The target is thioredoxin from Actinomycetota.

Target sequence: MGLRSIDSPRRRPAPTTAHLTDSAGVTHVLTLEPRTLIVAVKSNCDGCRPFVEDLSIEFSDWRLIVVTRDPKPPEAGHRTVWFAPELMDDLEVVSAPFFVALDGSPLNVVTEGVVFAPEQVAREISEF

Starting binder: MSLEEAVELIMRRLRRIYGRGPDEEADRILEEYLRELRREFKGVEEAARELREHAERVKKAPRL

A model of the two together, with the target as the first chain:
């Protein structure tokens, strides 16, 4: 067994819809599309700050959706953070900051993991 | 594959397995990676130390 075969994780199915709730408590139903990047954040999470506070962060042609289980009032100059506990359950997200990259037809999780900086996310998704 | 490429590949995998599953299973997978790394390259002890430090950092990620 070589290094590449050990690192060839099985891709798992992704949900096709998400319920995203904004700061006003309004729930939007979104069809998840290929090349969607979900980043899960939480309160009291230093590693999460760049994903919320740095509006200059972009991931090429990936659509970024930042989600949480612990909603906070919106802050000027911060990225929208959606309250989406059901999506996080469906994606089996148990730590933060954690990214999940969705792509393919049918939609699947192509890569995922804990990250410490947005540059790590960009590096991991650059192969897709 | 260069040693640098192999280390990067293992670091990505560690962020997935420790961030999602039981640490005991992830520890076992890490040891498999380290055995294979030592088999394919010479002089890898600094890289192995970096990989173990990385695994410890991933274990400390806040849980939801």
């Amino acid at each position: 067994m070589g290094l590449r075969s050990i690192d060839s994780p099985r891709r798992r199915p992704a949900p096709t819809t998400a319920h995203l709730t904004d700061s006003a408590g309004v729930t939007h139903v979104l069809t998840l599309e290929p090349r969607t990047l979900i980043v899960a954040v939480k309160s009291n999470c230093d590693g999460c700050r760049p994903f919320v506070e740095d509006l200059s962060i972009e991931f090429s042609d990936w659509r970024l959706i930042v989600v949480t289980r612990d909603p906070k009032p919106p802050e000027a100059g911060h990225r929208t953070v959606w309250f989406a506990p059901e999506l996080m359950d469906d994606l089996e997200v148990v730590s933060a900051p954690f990214f999940v990259a969705l792509d393919g037809s049918p939609l699947n999780v192509v890569t995922e993991g804990v990250v410490f900086a947005p540059e790590q996310v960009a590096r991991e998704i650059s192969e897709f | 594959m260069s040693l640098e490429e192999a280390v990067e590949l293992i670091m990505r995998r560690l962020r997935r397995i420790y961030g999602r599953g039981p640490d005991e299973e992830a520890d076992r997978i890490l040891e498999e990676y380290l055995r294979e790394l030592r088999r394919e390259f010479k002089g890898v002890e600094e890289a192995a130390r970096e990989l173990r430090e990385h695994a410890e950092r991933v274990k400390k990620a806040p849980r939801l």

All structures and binding effects here are computed predictions, and none is a measurement.

Round 1 pairs R13->M with A61->V. Predicted verdict: a large gain. In the binder's first helix, R13 lies against target D7, whereas methionine leans toward the hydrophobic I6. In the binder's tail, position 61 still meets target V114, now with more nonpolar surface. Either edit could be responsible, and both enter the working design.

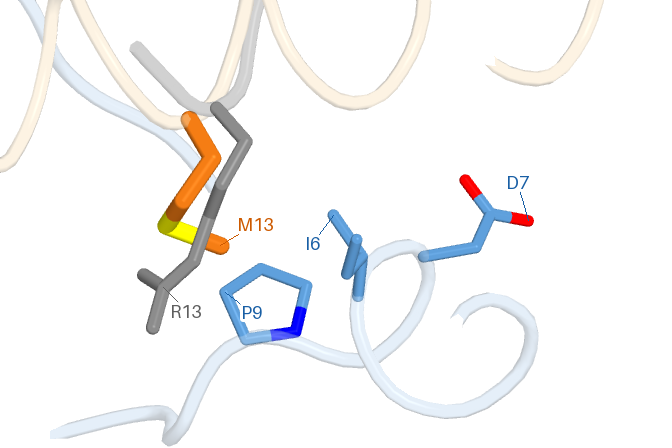
R13->M near target I6, D7 and P9, with the old side chain gray, the new one orange and target residues blue. The close-ups each come from a single predicted structure, whose polar contacts are dashed; the discussion ignores those that don't recur across predictions.

Round 2 tries R57->S. The short version: much worse predicted binding. R57, in the binder's third helix, rests against target F116, and with serine the complex cannot be placed reliably. Arginine's long side chain can cover an aromatic ring that serine is probably too short to reach. R57 stays.

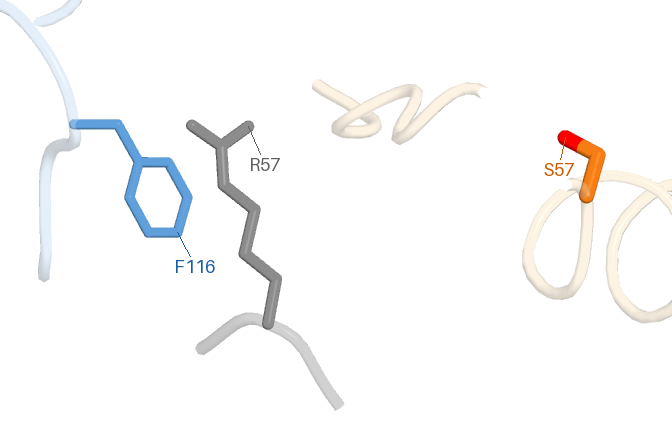
R57->S beside target F116, overlaid on the earlier pose.

In round 3, with R12->Y and Y33->L, the binder is predicted to bind much less strongly. Binder R12 lies along target E124 and forms a salt bridge with E127, while Y33, in the second helix, covers target I6. The variant has no dependable pose, so the lost charge and the lost ring both remain suspects. Neither edit is kept.

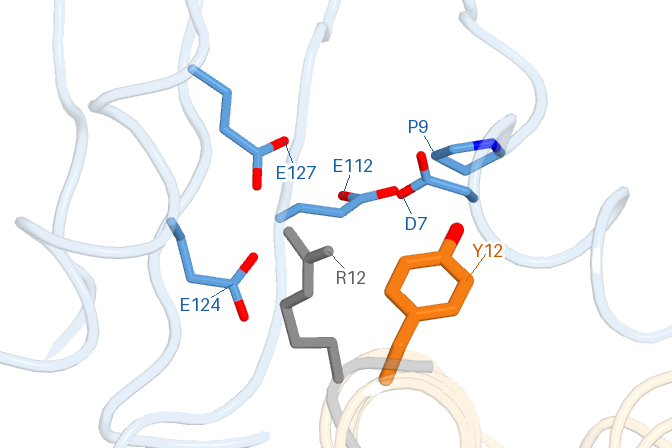
R12->Y near target D7, P9, E112, E124 and E127, overlaid on the earlier pose.

Round 4 combines R16->E and Y33->H. Computed verdict: a large loss. Binder R16 pairs with target E112 and hydrogen-bonds to the backbone of target R10. Glutamate would bring like charges together, and histidine offers target I6 a smaller, more polar ring. These are only inferences, since the binding mode becomes uncertain. The pair is dropped.

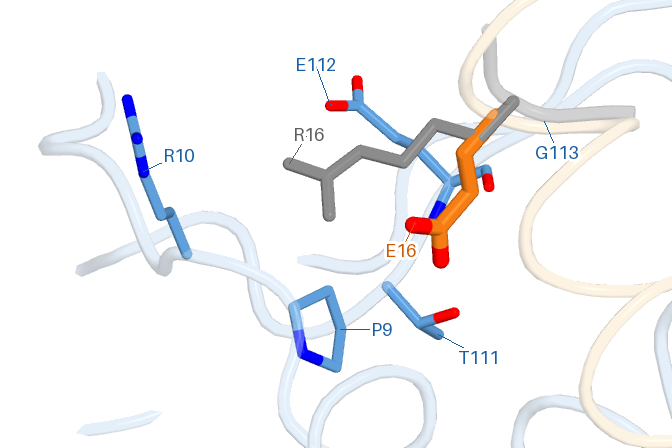
R16->E near target P9, R10, T111, E112 and G113, overlaid on the earlier pose.

Round 5 tests R57->D. In short, binding is expected to be much worse. As with serine, no convincing complex emerges. Both replacements are short and lack a positive charge, so covering target F116 may take arginine's length, its charge or both. The working design is unchanged.

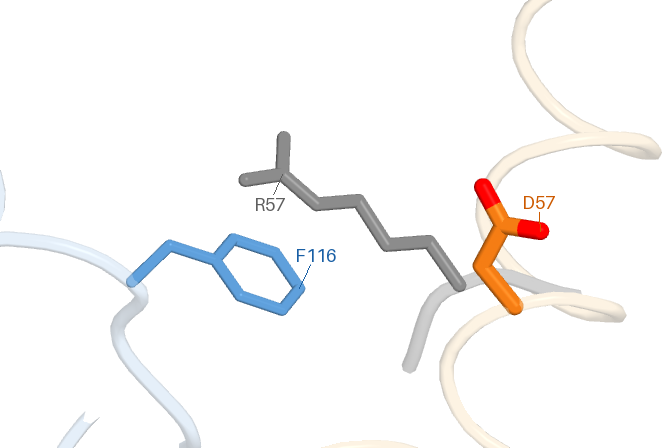
R57->D beside target F116, overlaid on the earlier pose.

With H54->V in round 6, the binder is expected to hold the target far less tightly. H54, in the third helix, only grazes target F116, yet the valine variant has no settled pose. So faint a contact does not explain the result, though valine's poor fit to helices may contribute. H54 stays.

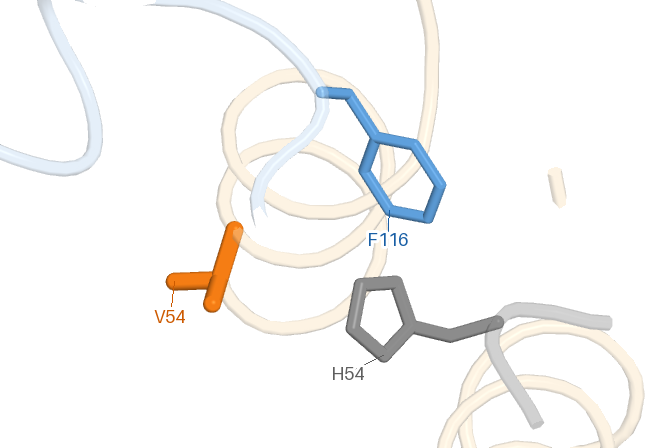
H54->V beside target F116, overlaid on the earlier pose.

Round 7 brings G19->L and P62->Q. Predicted verdict: a large loss. The backbone of binder G19 hydrogen-bonds to target S95; leucine gives that up and merely brushes V114. In the tail, Q62 keeps proline's contacts with target K42 and C45 and its backbone bond to A96, and adds a hydrogen bond to the N44 backbone. Crowding at position 19 is plausible, but so is a cost from loosening the tail. Both edits are discarded.

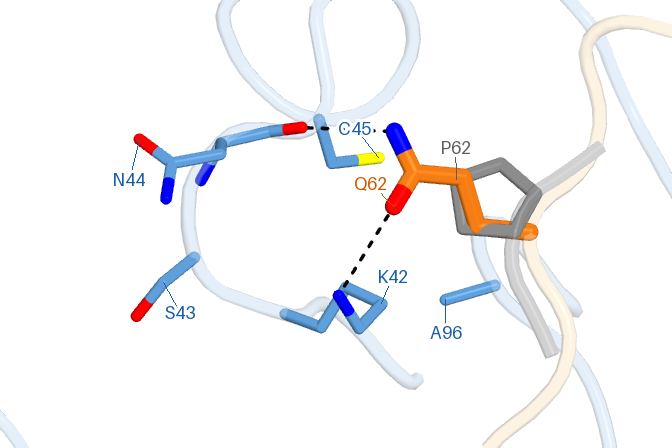
P62->Q with target K42, S43, N44, C45 and A96.

Round 8 makes E36->I and V61->H. The short version: binding is predicted to be far weaker. Binder E36, in the second helix, touches target L3, and V61 touches target V114. The variant cannot be positioned with confidence. A bulky, polar histidine may suit V114 poorly, but its effect cannot be separated from the isoleucine's. Neither is carried forward.

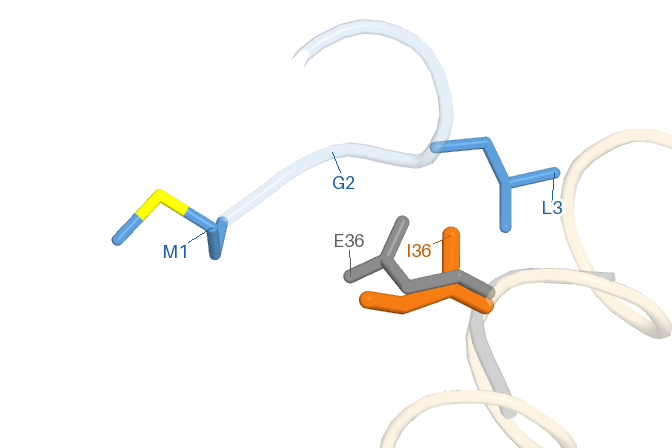
E36->I near target M1, G2 and L3, overlaid on the earlier pose.

If round 9's R15->H and R16->F are applied, predicted binding is much weaker. Binder R15 lies against the target strand at V114, hydrogen-bonds to its backbone and forms a salt bridge with E124. R16 pairs with target E112. Removing both positive charges from this acidic surface may be why no reliable pose remains. The arginines stay.

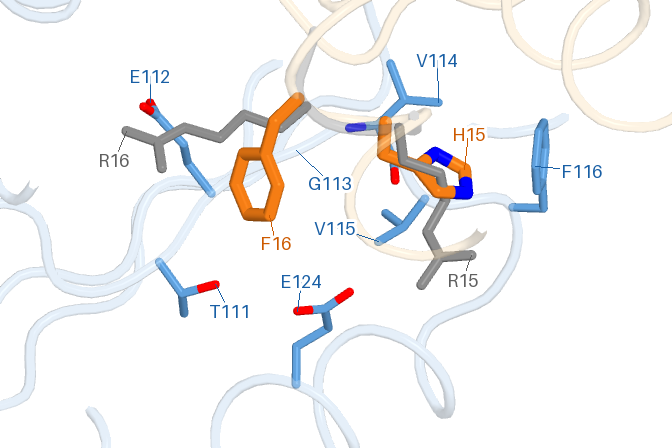
R15->H and R16->F near target T111 through F116 and E124, overlaid on the earlier pose.

Round 10 joins R12->Q to L37->P. Computed verdict: a large loss. Glutamine cannot replace binder R12's salt bridge with target E127. L37 scarcely reaches target L3, but proline there is liable to distort the binder's second helix. Either could explain why the complex is left ill-defined, and both are set aside.

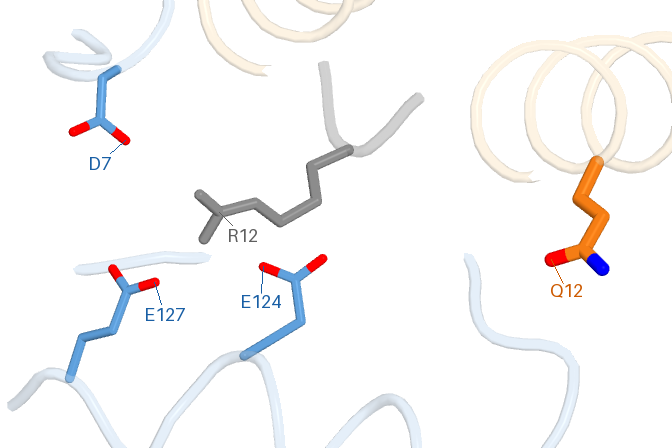
R12->Q near target D7, E124 and E127, overlaid on the earlier pose.

Round 11 tries L64->V. In brief: better predicted binding. Like leucine, valine at the binder's C-terminus nestles among target K42, M88, V93, V94 and S95 and makes a backbone hydrogen bond with V94. Elsewhere, binder R20 gains contact with target F98 and loses its bonds to the L91 and E92 backbones, while P62 leaves target C45. The contacts give no clear cause, though valine's preference for an extended backbone may suit the pairing with V94. V64 joins the working design.

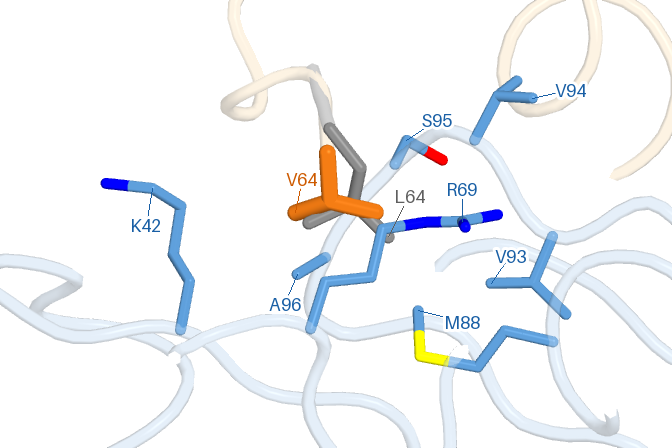
L64->V with target K42, R69, M88 and V93 through A96.

In round 12, with R12->Y alone, the binder is predicted to bind much less strongly. Tyrosine still touches target E124 and finds a hydrogen bond to T111, but the E127 salt bridge is gone. Binder L9 also slips off target D7, and V64 off M88. This isolates an edit from round 3 and suggests that a neutral hydrogen bond is a poor substitute for charge here. R12 stays.

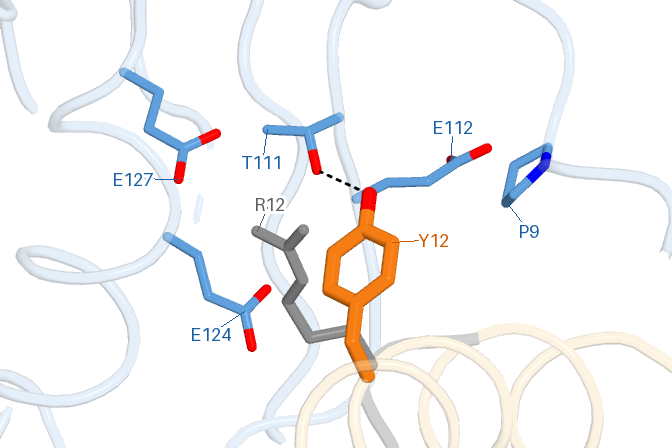
R12->Y with target P9, T111, E112, E124 and E127.

Round 13 pairs G19->L with P62->L. Predicted verdict: a large loss. Binder G19 bonds to target S95, and P62 touches K42 and bonds to the A96 backbone; the variant yields no trustworthy arrangement. As in round 7, glycine's small size and proline's rigidity are lost together, so we cannot tell which matters. Both original residues remain.

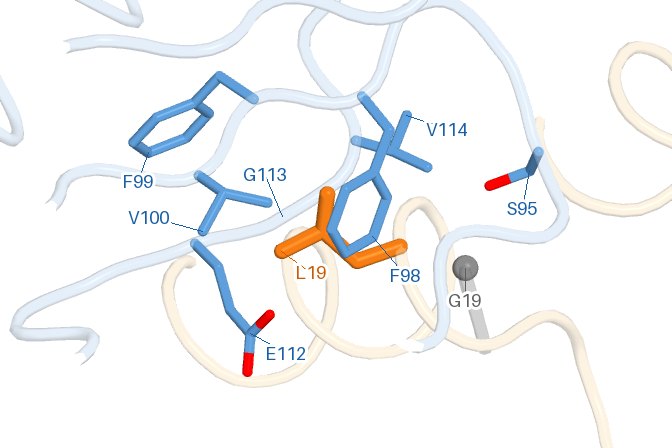
G19->L near target S95, F98, F99, V100 and E112 through V114, overlaid on the earlier pose.

Round 14 makes L9->Y and M13->R. The short version: binding is predicted to improve. In the first helix, L9 touches target I6 and D7, whereas tyrosine lies against R4. M13 only skims target P9; the restored arginine sits against it, forms a salt bridge with D7 and bonds to the D7 backbone. Binder R16 and I29 also engage D7, and E32 reaches I6, though E40 leaves L3.

A firmer modelled hold on the target's N-terminal loop may explain the gain, and both edits are kept. Notice that this reverses half of round 1: an edit from a successful pair need not be the best choice at its position.

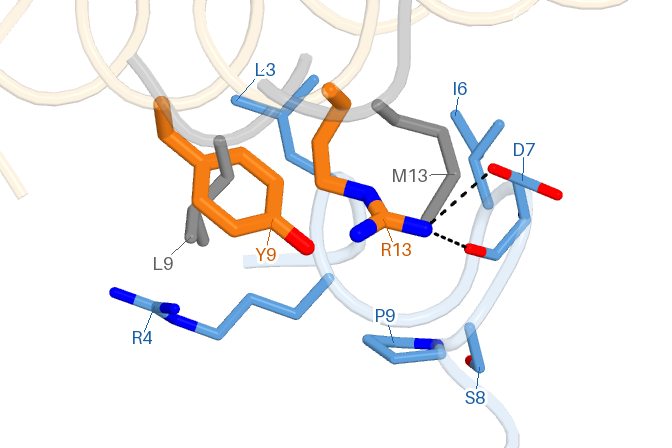
M13->R and L9->Y with target L3, R4 and I6 through P9.

With Y33->E and H54->F in round 15, the binder is expected to bind far less strongly. Binder Y33 covers target L3 and I6 and bonds to the I6 backbone, while glutamate hardly reaches L3. F54 makes fuller contact with target F116 than histidine does, but R13 loses its contact with P9 and its bond to the D7 backbone, and R16 loses its D7 salt bridge. Removing the tyrosine may loosen this whole region, although it is not tested alone. The pair is rejected.

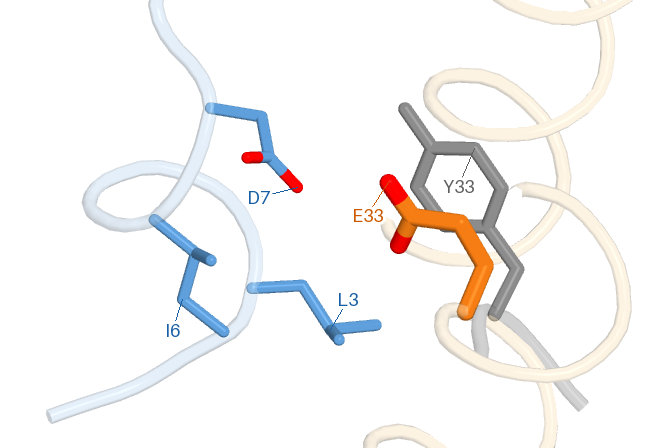
Y33->E with target L3, I6 and D7.

Round 16 combines E32->D and R63->K. Computed verdict: about neutral. In the second helix, D32 touches target I6 just as glutamate does. In the tail, lysine, like arginine, only skirts target K42, V94 and S95. Charges and contacts are preserved, which fits the outcome, and the working design stays as it is.

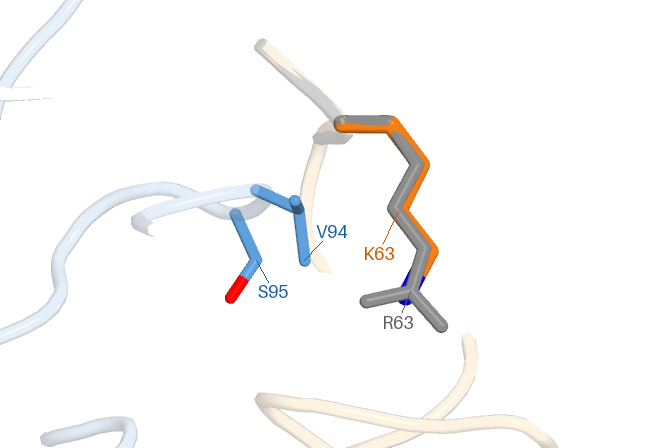
R63->K with target V94 and S95.

Round 17 tests I10->E. In short, much worse binding is expected. Binder I10, in the first helix, rests against target L3, and glutamate leaves the pose unresolved. A charge is probably costly at this hydrophobic contact and may also disturb the binder's own core. I10 stays.

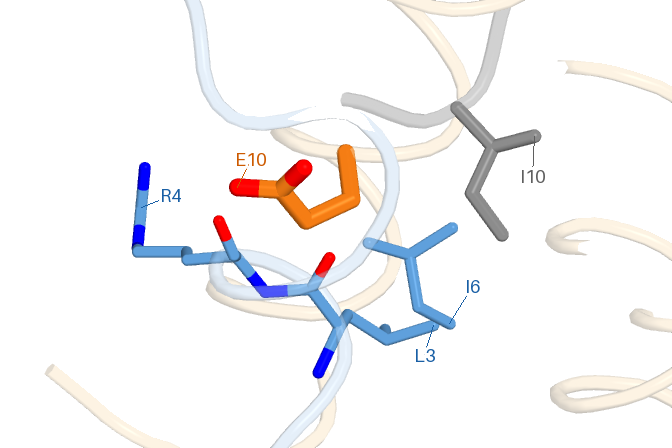
I10->E near target L3, R4 and I6, overlaid on the earlier pose.

If the binder takes R15->H and I29->V in round 18, it is predicted to bind less strongly. H15 keeps arginine's contacts with target V114 and F116 and its bonds to the V114 backbone, but trades the E124 salt bridge for a hydrogen bond to Q120. V29, in the second helix, still touches target D7. Among other shifts, binder R12 leaves E124 and V61 leaves F116. The lost charge is a plausible, unproven cause, and neither edit is kept.

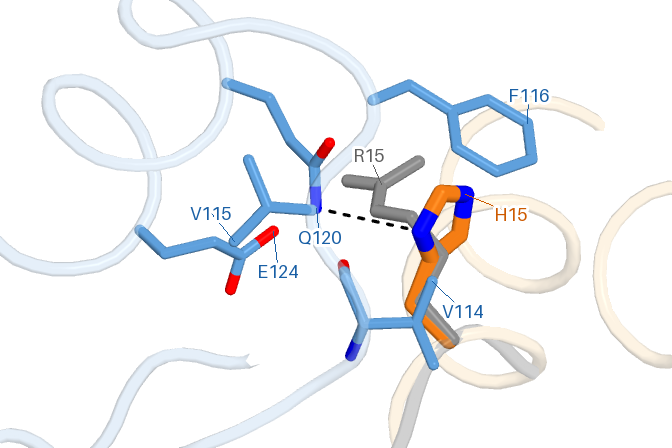
R15->H with target V114, V115, F116, Q120 and E124.

The best design overall is the one from round 14, which differs from the start by L9->Y, A61->V and L64->V. It is predicted to bind far better than the starting binder, with a confidently modelled interface.

Final binder: MSLEEAVEYIMRRLRRIYGRGPDEEADRILEEYLRELRREFKGVEEAARELREHAERVKKVPRV

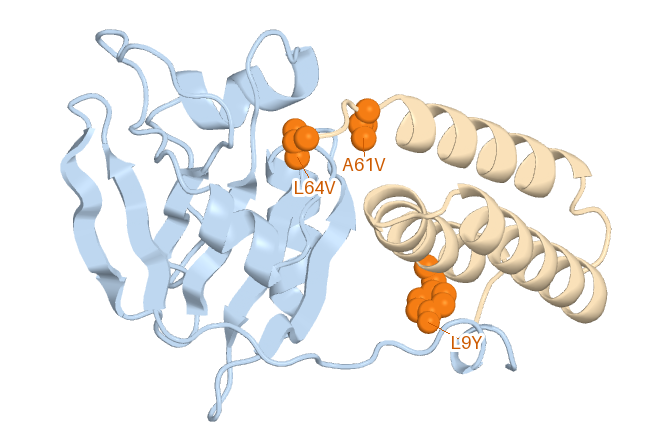
The final complex, with the target pale blue, the binder pale orange and side chains that differ from the start as orange spheres.

For this target, the predictions favor arginines along the binder's first helix, facing acidic residues: R12 to target E127, R13 to D7, R15 to E124, R16 to D7 and E112, and R20 to E92 and E112. The evidence is most direct for R12, while R20 is untested.

They also favor covering the target's hydrophobic patches. At its N-terminus, nonpolar I10 and aromatic Y33 meet L3, Y33 also covers I6, and Y9 lies against R4. Around target V114 and F116, the preferred binder has valines at 58 and 61, the long R57 and, for less clear reasons, H54. Backbone hydrogen bonds from binder G19, P62 and V64 hold the target's V94 to A96 loop, with valine preferred over leucine at 64.

The predictions argue against removing the first helix's positive charges, shortening R57, putting valine at 54, placing a charge at 10, or replacing G19 and P62 together. Replacing Y33 also fares badly, though always alongside another edit. Conservative swaps at 32 and 63 appear tolerated, with no predicted benefit.